# Mutating a nanobody against the ribonuclease VapC

The target is VapC, a bacterial ribonuclease from a family of toxins in toxin–antitoxin systems.

Target sequence: MSTGYMLDTSICIEILRGRSAALNARLRSEHEPLHVSTVVVMELAVGPSKLADSRRAERLESFLARLDILAFDEDAARHTAAIRADLERRGRPIGPYDYQIAGHARSRGLTVVTRNTGEFERVAGLRVEDWSDVGKGVHE

Starting nanobody: QVQLQESGGGLVQAGGSLRLSCAASGSDVSKHAVTWYRQAPGKQREWVATMYPRVPNRYASSVEGRFTLSRDNAKNTVYLQMNSLKPEDTAVYYCNLPKGWRDYWGQGTQVTVSS

This is the structural model for those sequences.
Amino acid sequence: MSTGYMLDTSICIEILRGRSAALNARLRSEHEPLHVSTVVVMELAVGPSKLADSRRAERLESFLARLDILAFDEDAARHTAAIRADLERRGRPIGPYDYQIAGHARSRGLTVVTRNTGEFERVAGLRVEDWSDVGKGVHE
Amino acid sequence: QVQLQESGGGLVQAGGSLRLSCAASGSDVSKHAVTWYRQAPGKQREWVATMYPRVPNRYASSVEGRFTLSRDNAKNTVYLQMNSLKPEDTAVYYCNLPKGWRDYWGQGTQVTVSS
Repeated sequence: MSTGYMLDTSICIEILRGRSAALNARLRSEHEPLHVSTVVVMELAVGPSKLADSRRAERLESFLARLDILAFDEDAARHTAAIRADLERRGRPIGPYDYQIAGHARSRGLTVVTRNTGEFERVAGLRVEDWSDVGKGVHE
Repeated sequence: QVQLQESGGGLVQAGGSLRLSCAASGSDVSKHAVTWYRQAPGKQREWVATMYPRVPNRYASSVEGRFTLSRDNAKNTVYLQMNSLKPEDTAVYYCNLPKGWRDYWGQGTQVTVSS
């Protein structure tokens, strides 16, 4: 089992924008491994693929090269199905890729880092953090 | 823990060739960017070339066409083939592997190109 964090697409986009001092400081202080699901890789690669934009592709690759990419496997799929069944039963659905990211993170015992905490916090047995608020007194 | 070791430096005459090696442990060079930098005495560290896992390699304009990156996954090693060397290529060459928001560096290998 991996330890550390799984970044969702929303936090990856915020990192790529590079404008949050809080997020940048938190990333530099983190010693645990940072992971992304291949689901997130797919979401991030859509734009560069559509535009045939070599500069954007290089930026994305530079970002991904800092992270451990985890293939979405059968265990992730079974967790995803359970999460989706539970949340649909409760009338509290989340986005279709969010189900997969949550299932993948939970299957690996990873904490999800996201800007969309309200959605991911609906998932039983999943730790969720938003690093954009961390250390406001430390960021200037 | 990621560790990097450069080798292959030495003294060579202008026009000559060297191949530098960056051997890694604690991380898979095929899954992370590996970058070569160089630093001449009294100068700032200069980007030379980056090998990416999934997109074409990039080279500084001063070395493009002369330097070539390659990788041996079985040895977990990245190579910098340096051809047509010039005295201005004289520097300590470092490899770098970023993982997370931490950078890992080797100790460097000296390349000296005599005219």

Numbering runs sequentially along each chain, without an antibody scheme. Every structure here, and every gain, loss or tie, is a computational estimate rather than a measurement.

The starting site centres on a VapC helix carrying Glu58, Glu61, Ser62, Ala65 and Arg66. The nanobody's CDR2 faces the acidic end, while its CDR3 lies by Arg66 and sets Trp101 against the target's Ile15, Leu27, Arg28, Leu34, Phe63, Arg66 and Leu67. Each mutant is built on the running best, initially the starting design, and compared with it. All mutations are in the nanobody.

## 1. Y52E and V55P

In CDR2, Tyr52 rests on the target's Glu61 and Ser62, and Val55 on Glu61. The mutant is inferior by the score and has no reliable pose. A carboxylate facing the acidic helix may be repelled, and proline may distort the loop.

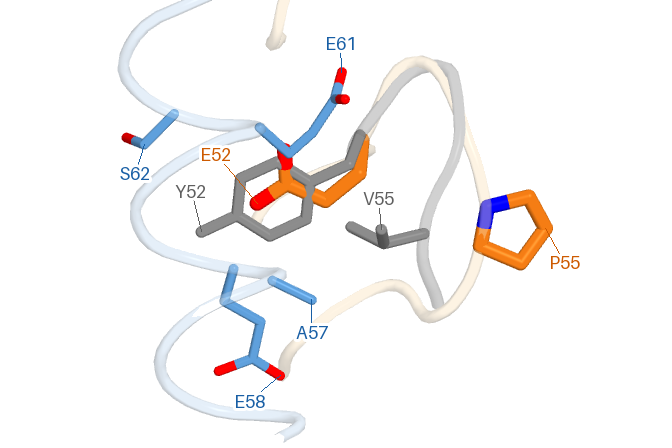
Y52E and V55P laid onto the earlier pose near the target's Glu58, Glu61 and Ser62, with old side chains gray, new ones orange and target residues blue. Each close-up shows one of several predicted models, with close polar atoms joined by dashes; a bond that most other predictions lack is treated as absent in the text.

## 2. P98A and G100D

In CDR3, Pro98 leans on the target's Arg66, and Gly100 hydrogen-bonds to it through the backbone. By the score this pair is inferior, and its placement is uncertain. Losing both a rigid proline and a conformationally permissive glycine could reshape the loop.

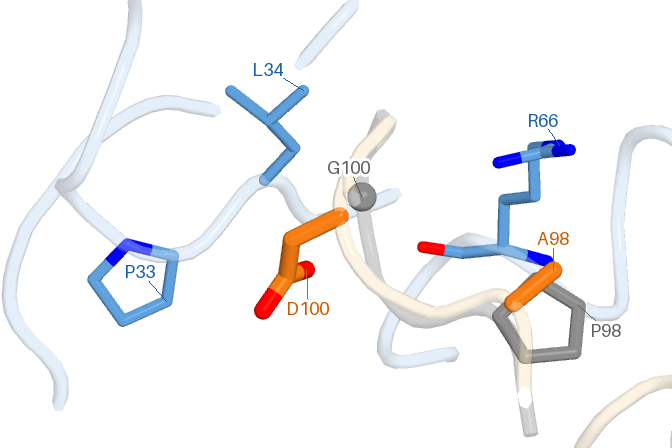
P98A and G100D near the target's Pro33, Leu34 and Arg66.

## 3. G100E and D103W

Gly100, with its bonds to the target's Arg66, changes alongside CDR3's Asp103, which only grazes that arginine. The result is inferior by the score. No dependable pose emerges, so crowding by the two larger side chains is only a guess.

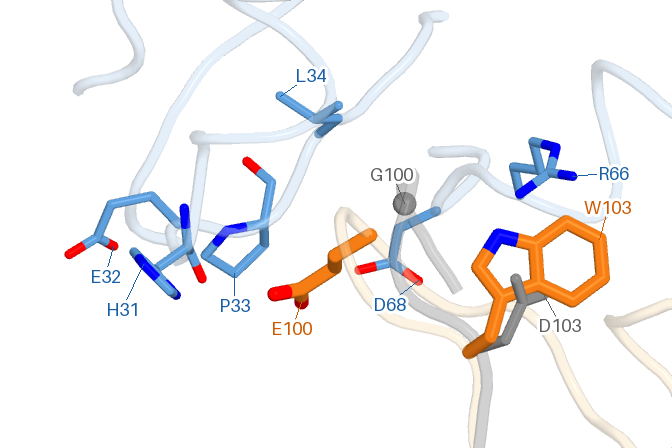
G100E and D103W laid onto the earlier pose near the target's His31, Leu34, Arg66 and Asp68.

## 4. G100D and D103N

The same two neighbours of the target's Arg66 change, in effect moving a negative charge along CDR3. This mutant is inferior by the score and cannot be placed confidently. Even with a conservative change at 103 the design suffers, which casts suspicion on losing the glycine.

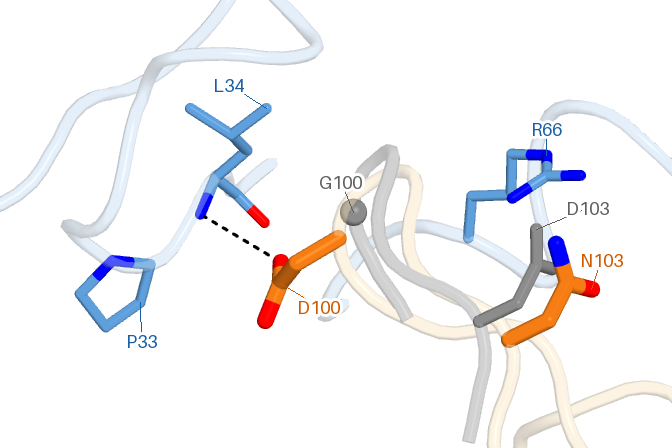
G100D and D103N beside the target's Pro33, Leu34 and Arg66.

## 5. Y52W and P53E

Both CDR2 residues lie against the target's Glu61, and Tyr52 also meets Ser62. The score rates the mutant inferior, and its pose is unresolved. The bulkier ring may fit poorly, or the added acid may be unwelcome near Glu61.

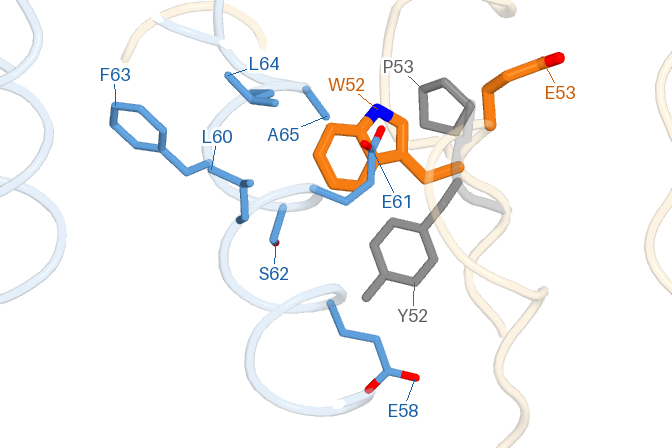
Y52W and P53E laid onto the earlier pose near the target's Glu61, Ser62 and Ala65.

## 6. R58I and P98V

CDR2's Arg58 forms a salt bridge with the target's Glu58, and Pro98 contacts the target's Arg66. The mutant is about level by the score, so the starting design remains the running best.

Val98 still meets Arg66, but Ile58 finds no stable partner, and the nanobody's Tyr52 and Pro53 leave Glu61. The salt bridge seems dispensable, perhaps because water competes for such surface charges.

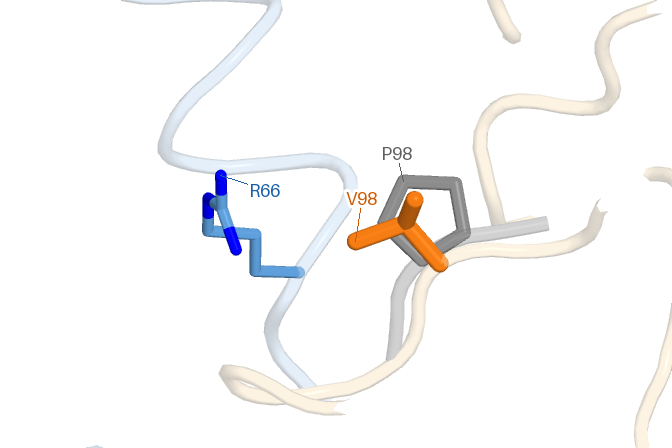
P98V next to the target's Arg66.

## 7. V55F and K99R

Val55 touches only the target's Glu61, while CDR3's Lys99 brushes the target's Arg66 and Asp68. The mutant is far superior by the score and becomes the running best, so both mutations carry forward.

Phe55 spreads over the target's Ala57, Glu58 and Glu61, and Arg99 forms a salt bridge with Asp68. The nanobody's Pro53 and Arg54 lose their hold on Glu61, including Arg54's salt bridge. The ring probably covers more of the helix, and the guanidinium may pair with Asp68 more readily than lysine's amine, but their shares cannot be separated.

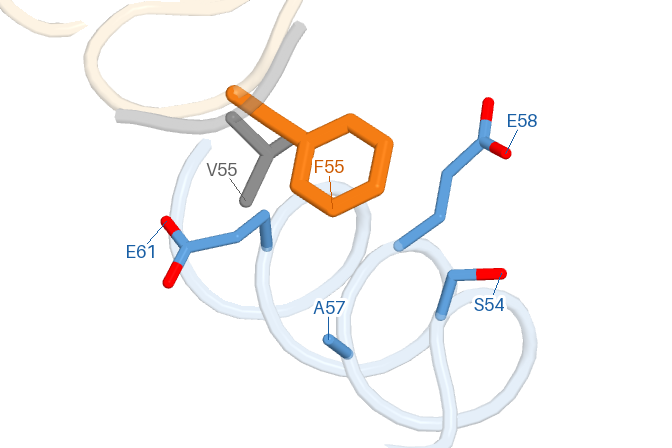
V55F against the target's Ser54, Ala57, Glu58 and Glu61.

## 8. P98G and G100D

Pro98 supplies packing against the target's Arg66, and Gly100 supplies hydrogen bonds. Replacing them proves inferior by the score.

Gly98 hardly reaches the target, and Asp100 keeps only the backbone-to-backbone bond. The nanobody's Arg102 gains hydrogen bonds and Asp103 bridges to Arg66, but Trp101 and Arg102 lose packing on the target's Arg28 and His31, respectively. The new polar contacts apparently do not compensate for a looser fit.

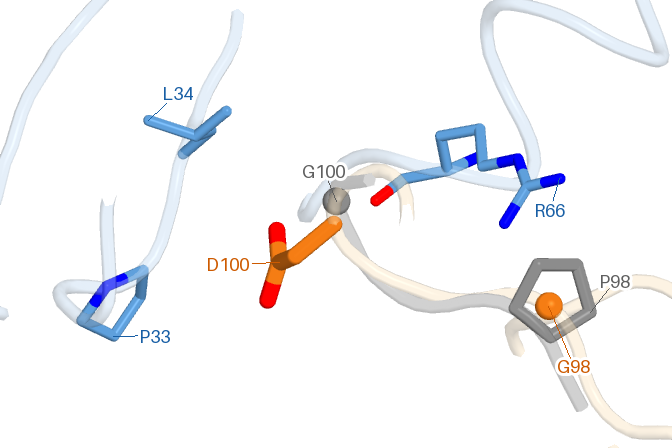
P98G and G100D by the target's Pro33, Leu34 and Arg66.

## 9. G100L and R102N

These positions flank Trp101: Gly100 bonds to the target's Arg66, and Arg102 both packs against and hydrogen-bonds to the target's His31. The mutant is far inferior by the score, with no trustworthy pose. Leucine may crowd the loop, while asparagine may be too short to reach His31.

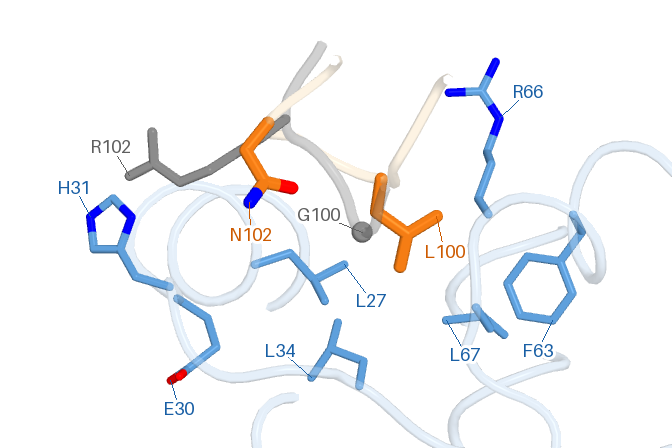
G100L and R102N among the target's Leu27, His31, Leu34 and Arg66.

## 10. R54N and R58K

CDR2's Arg54 now only skims the target's Glu61, whereas Arg58 is paired with the target's Glu58. By the score there is little difference, and neither mutation is kept.

The pose shifts. Asn54 has no lasting contact, and Lys58 lies on Glu61. The nanobody's Ala33 meets the target's Ala65 and framework Trp47 meets both glutamates, while His32 loses its bond to Ala65 and Tyr52 leaves Glu58. These exchanges seem to cancel.

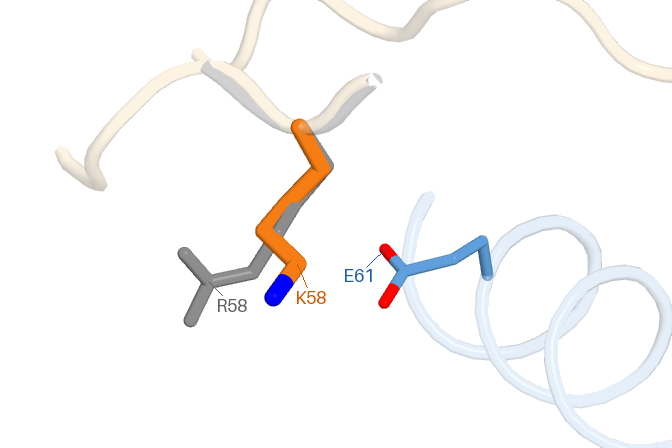
R58K near the target's Glu61, with the old binder laid onto the new pose.

## 11. R99K and G100A

Arg99 holds the salt bridge to the target's Asp68, next to Gly100's bonds with Arg66. The mutant comes out inferior by the score.

Ala100 preserves those bonds and adds packing on the target's Leu34, and Tyr52 gains a hydrogen bond to the target's Ser62. Lys99, however, loses the bridge. That is the likelier cause, although alanine could also strain the backbone.

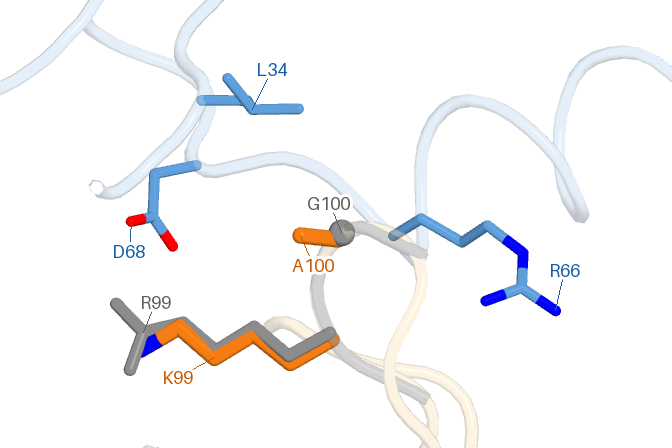
R99K and G100A near the target's Leu34, Arg66 and Asp68.

## 12. R99T and R102K

The two CDR3 arginines engage the target's Asp68 and His31, respectively. Without them the design is far inferior by the score.

Thr99 scarcely contacts Arg66 and makes no salt bridge. Lys102 still rests on His31 but hydrogen-bonds to the backbone of the target's Arg28 instead. The missing Asp68 pairing is again a plausible cost, possibly compounded by the change at 102.

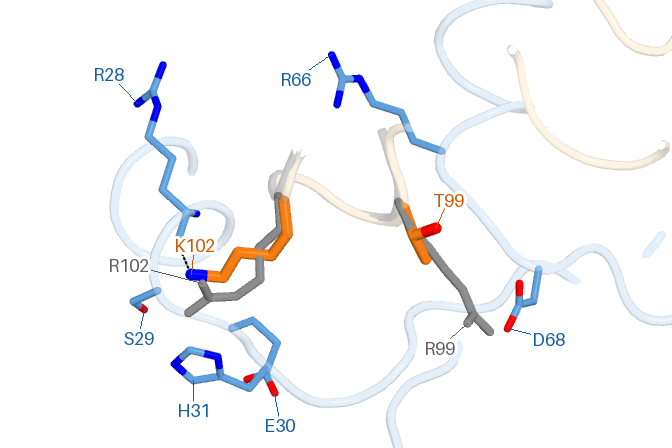
R99T and R102K by the target's Arg28, His31, Arg66 and Asp68.

## 13. F55L and R99K

Phe55 covers the target's Ala57, Glu58 and Glu61, and Arg99 pairs with Asp68. The score marks this mutant as far inferior.

Leu55 keeps the glutamates but misses Ala57, and Lys99 makes no bridge. The nanobody's Arg54 regains its salt bridge to Glu61, while Tyr52 and Arg58 lose some packing. The drop is larger than in mutant 11, which shares R99K, suggesting that the aromatic ring matters too.

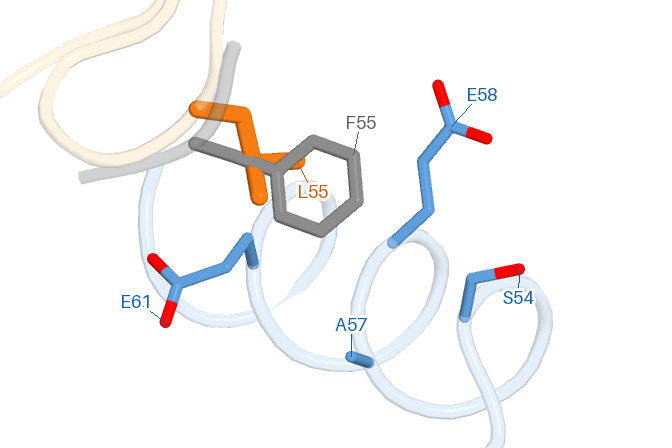
F55L against the target's Ser54, Ala57, Glu58 and Glu61.

## 14. H32R and F55K

CDR1's His32 hydrogen-bonds to the backbone of the target's Ala65, and Phe55 lies on the acidic stretch of helix. This combination is far inferior by the score and yields no credible pose. Lysine's complementary charge may be a poor substitute for a flat ring, and Arg32 could be repelled by the target's Arg66.

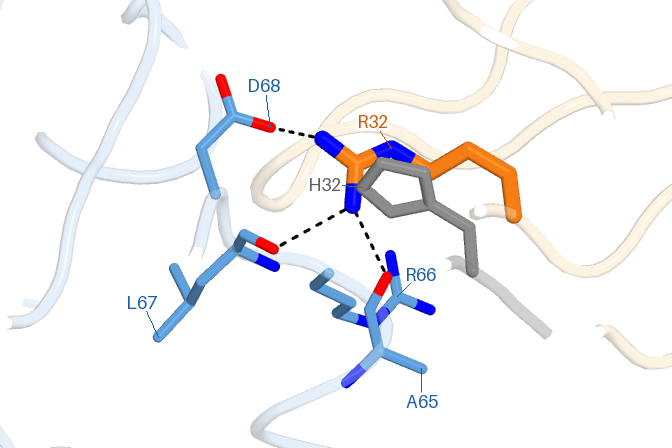
H32R near the target's Ala65, Arg66 and Asp68.

## 15. H32E and R54S

His32 has its bond to the target's Ala65, and Arg54 has only a glancing contact with Glu61. The mutant is superior by the score, and the running best now carries both mutations.

Neither new residue holds a steady contact, but the nanobody shifts. Its Ala33 settles on the target's Ala65, framework Tyr37 hydrogen-bonds to Ser62, and Trp47 packs against Glu58. Tyr52 leaves the target's Glu58 and Ser62 for Leu64, Ala65 and Ile69, and Phe55 also moves to less polar ground. The benefit probably comes from this repositioning, though the contacts do not explain what triggers it.

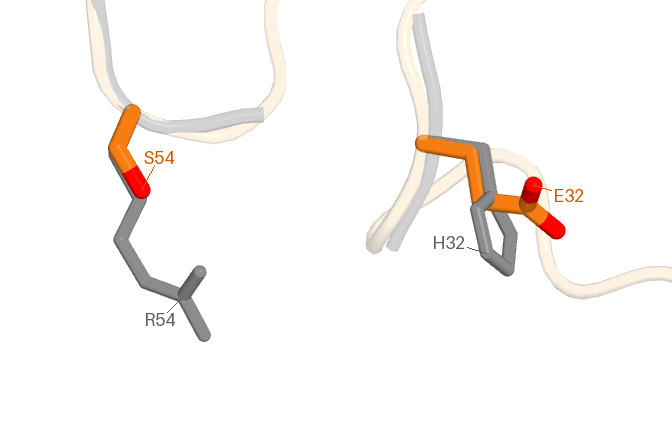
H32E and R54S, with the old binder laid onto the new pose and no target residue close enough to draw.

## 16. F55Y and P98F

Phe55 now sits on the target's Thr38, Ile69 and Ala71, and Pro98 on Ala65 and Arg66. The mutant is roughly tied by the score, leaving the running best unchanged.

Tyr55 retains only Ile69, and Phe98 only Arg66. Gly100 loses its hydrogen bonds, Trp101 leaves the target's Phe63, and framework Glu46 approaches the like-charged target Glu58. The contacts do not explain why this costs so little.

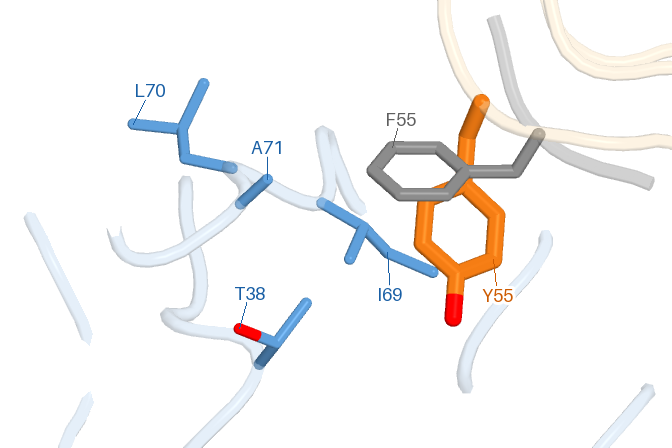
F55Y beside the target's Thr38, Ile69, Leu70 and Ala71.

## 17. F55S and G100S

Phe55 covers the patch around the target's Ile69, and Gly100 bonds to Arg66. By the score, the mutant is far inferior.

Neither serine keeps a stable contact. The nanobody's Ala33, Tyr52 and Trp101 also lose packing on the target's Ala65, Ile69 and Arg28, respectively. Weakening CDR2 and CDR3 together probably loosens the whole interface.

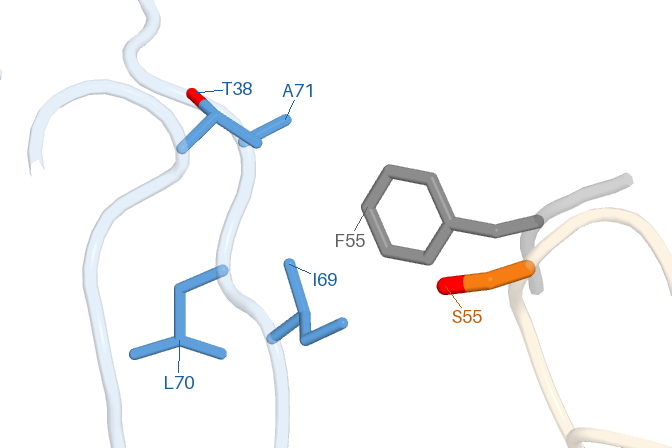
F55S by the target's Thr38, Ile69, Leu70 and Ala71.

## The final design and what VapC wants

The overall best is mutant 15, carrying H32E, R54S, V55F and K99R. It is far superior to the start by the score, and its interface is predicted with confidence.

Final sequence: QVQLQESGGGLVQAGGSLRLSCAASGSDVSKEAVTWYRQAPGKQREWVATMYPSFPNRYASSVEGRFTLSRDNAKNTVYLQMNSLKPEDTAVYYCNLPRGWRDYWGQGTQVTVSS

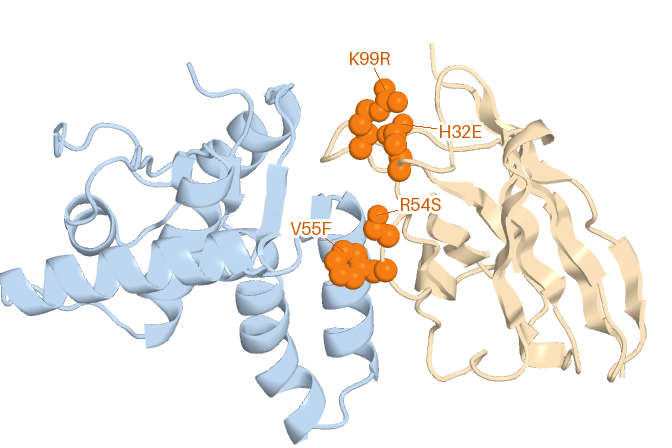
The whole final complex, with the target pale blue, the binder pale orange and side chains that differ from the start as orange spheres.

The predictions favor an aromatic residue at nanobody position 55, which ends up on the target's Thr38, Ile69 and Ala71, with Tyr52 alongside on Leu64, Ala65 and Ile69. The nanobody's Ala33, Tyr37 and Trp47 support it along the helix. Its Arg58 finally pairs with the target's Glu61, although that position tolerated change in the earlier pose, and positions 32 and 54 need no direct contact.

In CDR3, the models keep Trp101 in its largely hydrophobic site, though it was never mutated. They favor glycine at 100, bonded to the target's Arg66, with Pro98 and Asp103 also engaging that arginine and Arg102 resting on His31. Position 98 appears to accept other hydrophobic residues. Arginine is preferred at 99, although its bridge to Asp68 is not among the final pose's contacts.

The predictions argue against new acids in CDR2 facing the target's glutamates, non-aromatic residues at 55, and replacing Gly100 or Arg99. Every mutation came paired with another, so these single-position preferences remain inferences.